The target is the Zn-ribbon domain-containing OB-fold protein from Allopusillimonas ginsengisoli.

Target sequence: MSDQQGMMPAAGAEATYFGFLRSGIWNIQQCQTCNRWIFYPREYCPHCQSPELRWRAPTGLGTVYSMSRVFARDGKGPLVLLVDLDEGVRIMGGAAEDNNEGLTIGARVSARLDNSGEESRILFVPMRGAQHEA

Starting binder: DERMKLLEKLKEIAEKIKKQKEPPSEEQIEEVRKILTKLKEKFSMFEYLQLFLNSLDEKKDPKMFARNIMIFVEAYMQ

This is the structural model for those sequences.
């Protein structure tokens, strides 16, 4: 576990999360006392109040819980997803490609980290088959 | 926990708009805008927040407006 950038207060946990993302690593927190996974980044477990939270990579596998196309004037607003990870946390993310076939509520998806822009983000791809995972 | 209080307020506004059938009022839109702006300024993690702020002008579909707010709330209130 690396805490060089994570030794700061509550704002430090958020900065630590994005620091990992910029490094190409998607880590979220898991409480070492109650073993629950946690998202949004925090100083204390929201379930048992323990400060013993560790940064760990989830599998990235999950099920689409909800989705919405956010309005844009050109009619091509981005698709925003809520995904229930197998680890038991809900993650907001985007669709990895403009082709959103296979992205429906209940679909199995895999997370992909996108660092191509100024902000790092999590994108999801459908788990239709190995050749779709590029 | 100022973040959670702001998110709870967003949830209440979205639920009210969902029930009212009318488009969101200008007061409701401005209150949502103020809350989202505070979240953007104080908690820099919300990558989709600017998209939601831009979408506030789409008040002709109150169900879509409320749904977008609830998506945001549900991502960050757990």

None of these binders has been made or tested, and all structures and binding effects are predictions.

Q: The starting binder is the first reference. What happens with E47->L in its third helix and E74->G in its fourth?

A: The pair is predicted to destabilize the complex greatly. Binder E47 originally rests against target R121, and E74 grazes target Y65, L82 and R90. The candidate has no reliable pose. Losing acids near arginines could matter, as could a helix loosened by glycine, but the effects cannot be separated.

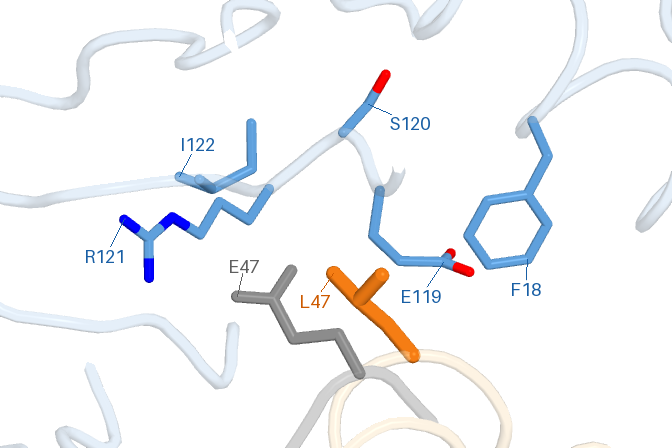
E47->L near target E119 and R121, with the old side chain gray, the new one orange and target residues blue. Only one of the repeated predictions is pictured each time, with dashes for its possible hydrogen bonds; some don't hold up in repeat predictions, and the text doesn't count them.

Q: What does I71->A do in the binder's fourth helix?

A: It is predicted to stabilize the complex greatly, and becomes the reference. Isoleucine lies against target S66, S68 and L82. With alanine the binder shifts: A71 meets target Y65, L82 and R90, and its backbone hydrogen-bonds to R90. The smaller side chain probably lets the helix settle against these strands.

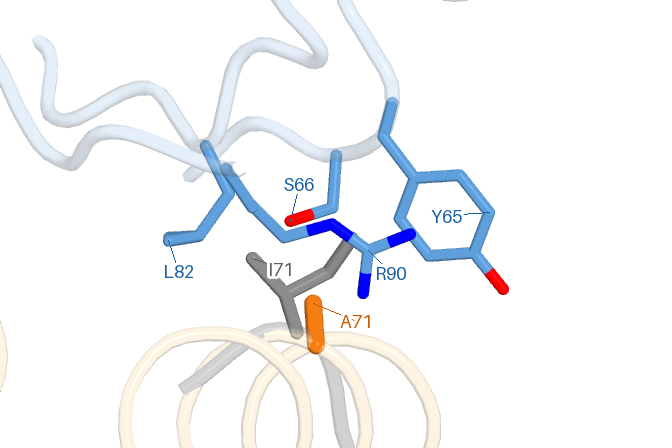
I71->A near target Y65, S66, L82 and R90, with the old binder overlaid on the new pose.

Q: How does F46->Q, in the binder's third helix, fare?

A: Predicted stability is about the same, so the reference stands. Phenylalanine touches target F18, whereas glutamine only brushes target E119. That aromatic contact appears dispensable.

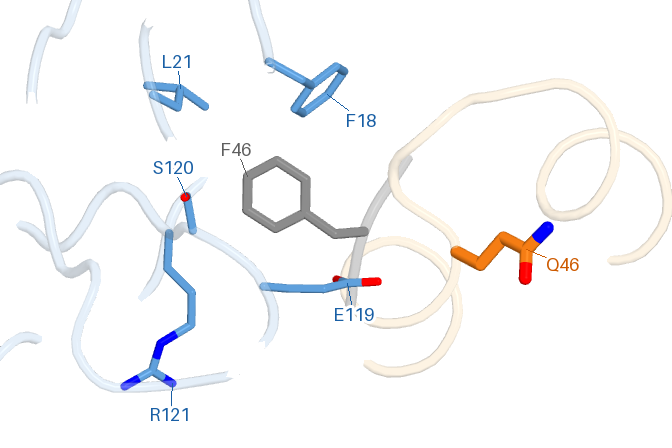
F46->Q near target F18 and E119.

Q: What about Y48->E, in the same helix?

A: This change is predicted to stabilize the complex and is carried forward. Tyrosine lies against target M92, G93, G94 and R121, hydrogen-bonding to the backbone of G94 and I122. Glutamate merely skims M92 and G93, so the contacts do not explain the gain, though an acid may suit the nearby R121.

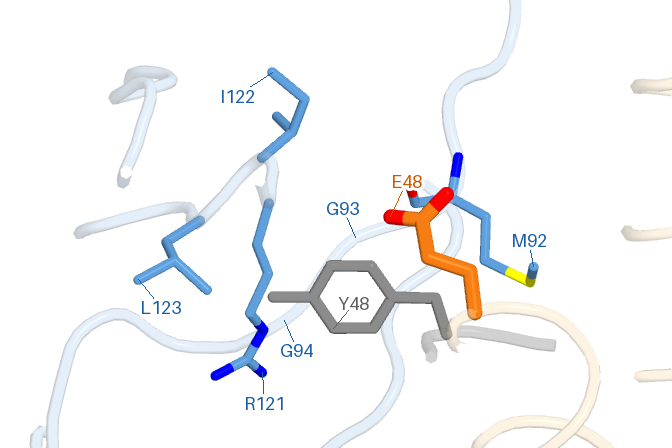
Y48->E near target M92, G93, G94 and R121.

Q: What follows from F52->I in the binder's third helix with N68->Q in its fourth?

A: A large destabilization is predicted, and the candidate is dropped. In the reference, F52 covers target V80 and M92, while N68 hydrogen-bonds to target S66. No dependable pose emerges. Either the lost ring or the longer amide could be responsible.

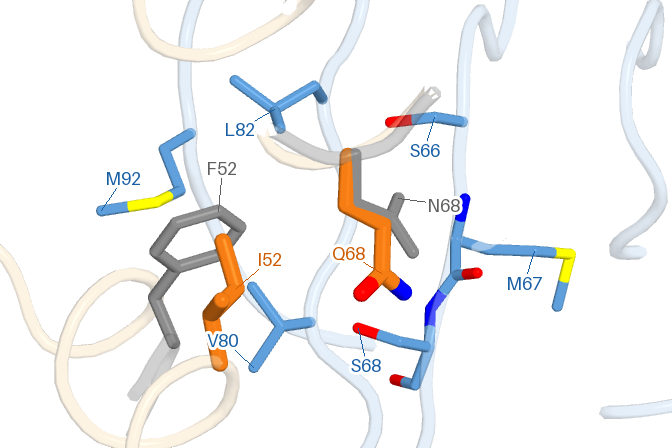
F52->I and N68->Q near target S66, V80 and M92, with the candidate overlaid on the reference pose.

Q: What is the effect of F72->I in the binder's fourth helix?

A: It is predicted to destabilize the complex severely. Both side chains touch target M92, but elsewhere binder S44, L51 and N54 lose touch with target F18, P78 and V70, respectively. The shape of phenylalanine may help position the whole binder.

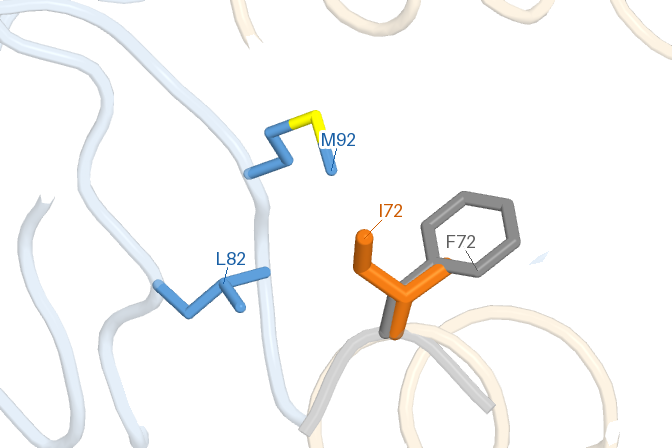
F72->I near target L82 and M92.

Q: What does S44->L do in the loop before the binder's third helix?

A: The predicted stability barely moves, and serine stays. Both residues touch target E14 and F18 and make a backbone hydrogen bond to E14. Leucine gives up the backbone bond to target Y40, while binder Y76 gains contact with target M92. A more hydrophobic side chain seems to add little here.

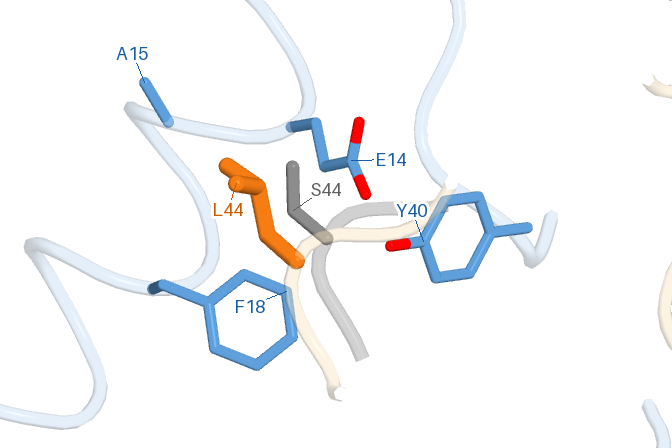
S44->L near target E14, F18 and Y40.

Q: And E74->Q, in the binder's fourth helix?

A: The complex is predicted to be about as stable as the reference, which is retained. A salt bridge to target R90 becomes a hydrogen bond, suggesting that a neutral polar partner is enough for this arginine.

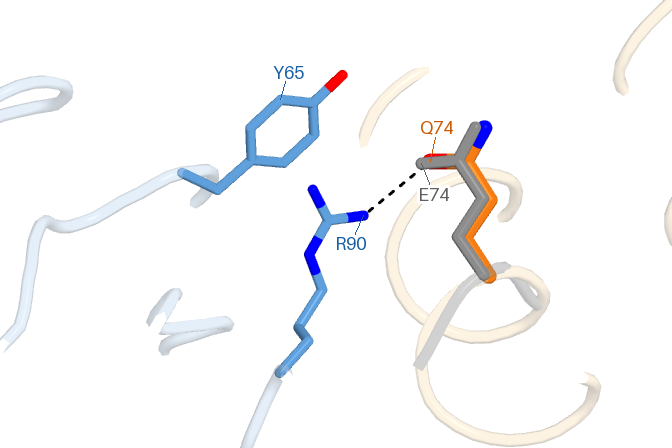
E74->Q near target Y65 and R90.

Q: How does the complex respond to A71->R in that helix?

A: Arginine is predicted to destabilize it sharply. Alanine fits against target Y65, L82 and R90, whereas this candidate cannot be placed reliably. A long side chain probably crowds the site, and its positive charge may also repel R90.

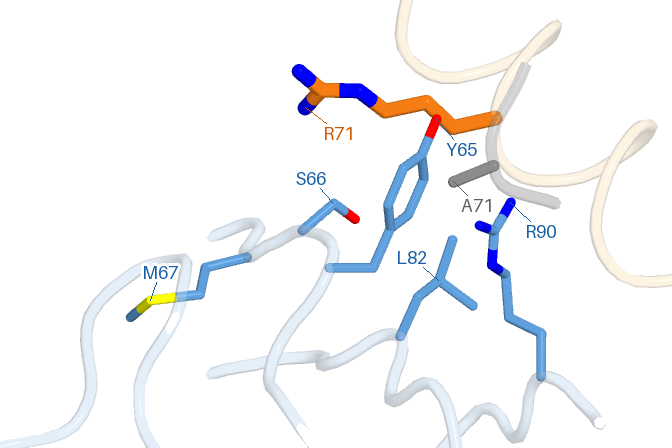
A71->R near target Y65, L82 and R90.

Q: What comes of pairing E47->P with F52->I, both in the binder's third helix?

A: Together they are predicted to destabilize the complex greatly. In the reference, E47 touches the like-charged target E119, and F52 covers target V80 and M92. The candidate's pose is uncertain. Proline can disturb a helix, while F52->I appears in a second unfavorable pair, but neither change is tested alone.

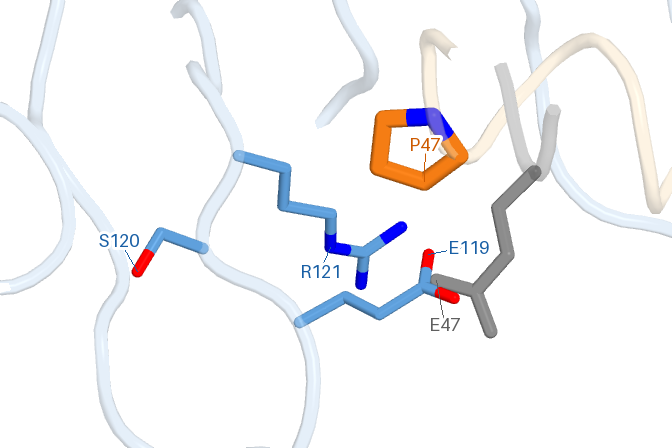
E47->P near target E119, S120 and R121.

Q: What happens with F43->M, in the loop before the binder's third helix?

A: It is predicted to leave stability essentially unchanged and is not adopted. Methionine takes over the contact with target Y40, while binder R3 trades a salt bridge with target E14 for contact with Y40. A flexible hydrophobic chain apparently serves as well as the ring.

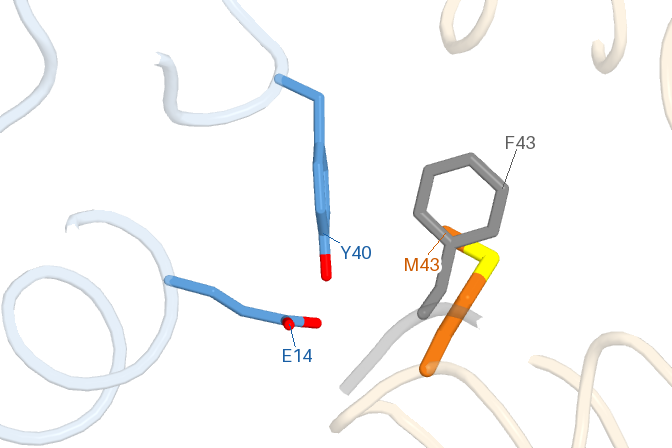
F43->M near target E14 and Y40.

Q: What does A71->I do in the binder's fourth helix?

A: Restoring the original residue is predicted to destabilize the complex heavily. The fit of alanine against target Y65, L82 and R90 gives way to no trustworthy pose. Since isoleucine is uncharged, size is the simplest explanation for both this result and that of arginine.

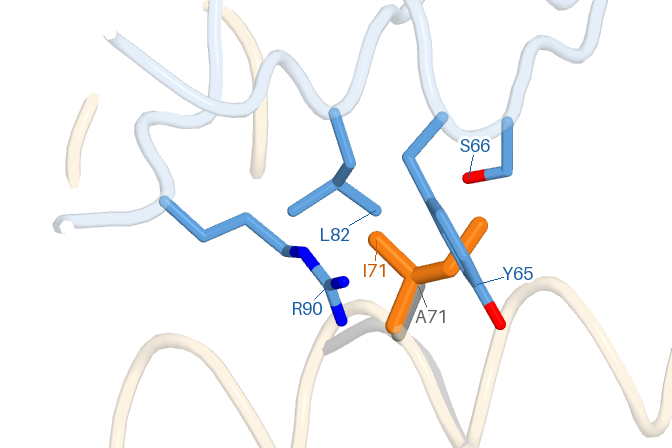
A71->I near target Y65, L82 and R90, with the candidate overlaid on the reference pose.

Q: How do E47->K in the binder's third helix and F72->Y in its fourth fare together?

A: The prediction is a strongly destabilized complex. Lysine still touches target E119, but exchanges the like-charge pairing there for one with target R121. Tyrosine keeps the contact with target M92 while adding a hydroxyl at a hydrophobic spot. Binder F43 and S44 also lose their hold on target Y40. Either change could be the cause.

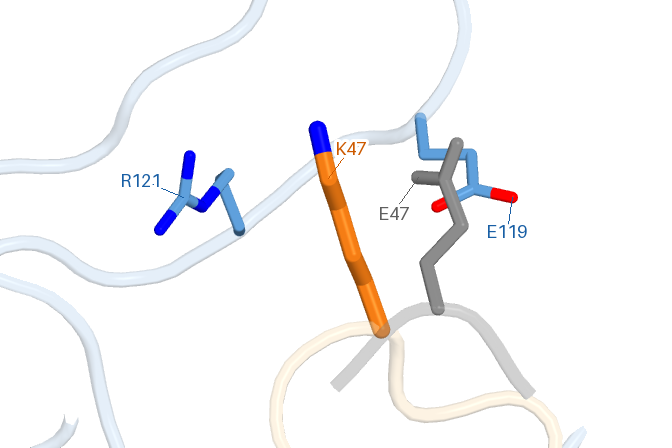
E47->K near target E119 and R121.

Q: What results from S44->Q in the binder's loop with L49->F in its third helix?

A: The pair is predicted to stabilize the complex, and both changes enter the reference. Like serine, Q44 touches target E14 and F18 and makes a backbone hydrogen bond to Y40, though the bond to E14 is lost. F49, like leucine, meets target M92. Binder Y76 now reaches M92 too, and the backbone of binder Q78 bonds to target R42. Fuller packing around M92 may help, but neither change can be credited alone.

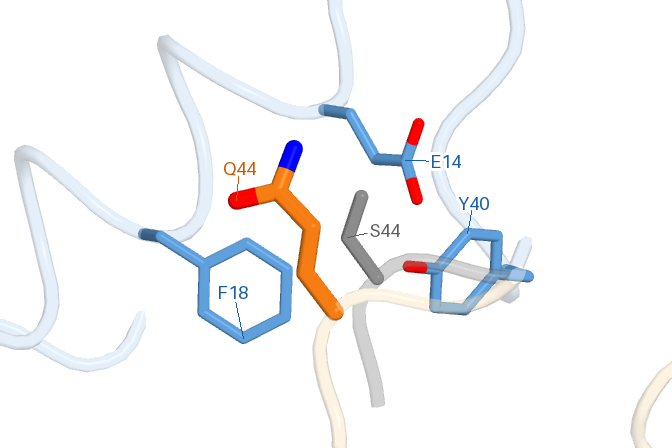
S44->Q near target E14, F18 and Y40.

Q: What about L51->N, in the binder's third helix?

A: Asparagine is predicted to destabilize the complex, so leucine stays. Leucine rests on target P78, and asparagine touches both P78 and V70. Although binder E47 gains a salt bridge to target R121, a polar amide probably suits this nonpolar patch less well.

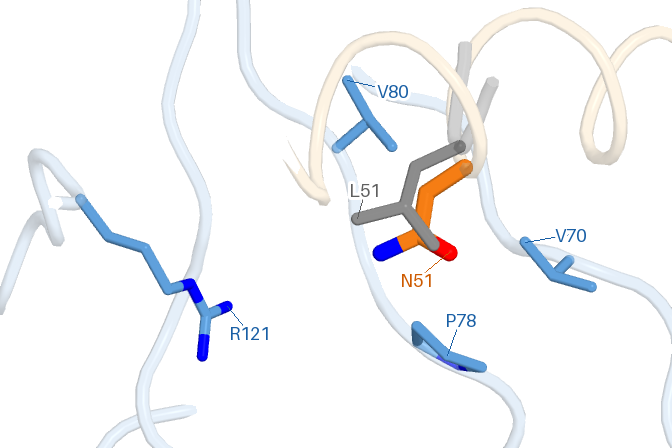
L51->N near target V70 and P78.

Q: What does F43->W do in the loop before that helix?

A: A large destabilization of the complex is predicted. Tryptophan still touches target Y40, but binder Q44, Y76 and M77 lose their respective contacts with target E14, M92 and R42. Given that methionine is tolerated, the larger, rigid ring probably displaces its neighbors.

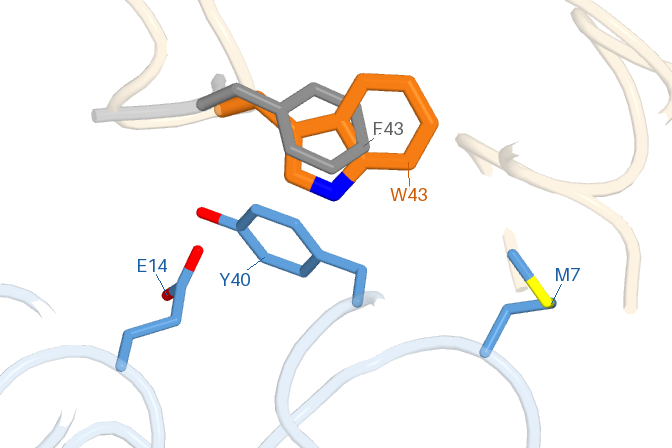
F43->W near target M7, E14 and Y40.

The best design overall carries S44->Q, Y48->E, L49->F and I71->A. It is predicted to form a far more stable complex than the starting binder, with a confidently modelled interface.

Final binder: DERMKLLEKLKEIAEKIKKQKEPPSEEQIEEVRKILTKLKEKFQMFEEFQLFLNSLDEKKDPKMFARNIMAFVEAYMQ

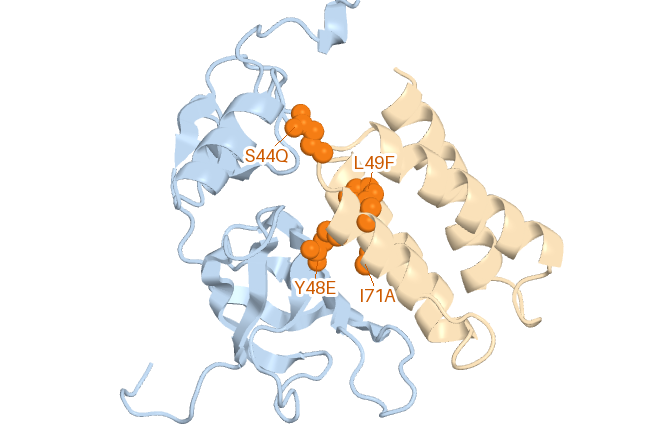
The final complex, with the target pale blue, the binder pale orange and side chains that differ from the start as orange spheres.

The predictions favor a small residue at binder position 71, where alanine fits against target Y65, L82 and R90. They also favor a hydrophobic cluster around target M92, formed by binder F49, F52, F72 and Y76, with the most direct evidence for F72. Target P78 is better matched by leucine than asparagine at binder position 51, and target Y40 accepts phenylalanine or methionine at position 43.

Polar partners suit the target's arginines. Glutamate is favored over tyrosine at binder position 48 and forms a salt bridge with R121 in the final model, while glutamate or glutamine at position 74 serves R90. Binder Q44, favored together with F49, lies against target E14 and F18.

The predictions argue against bulk at binder position 71, isoleucine at 72, tryptophan at 43 and asparagine at 51. Replacing binder E47, F52 or N68 also looks risky, although those changes are only seen in pairs.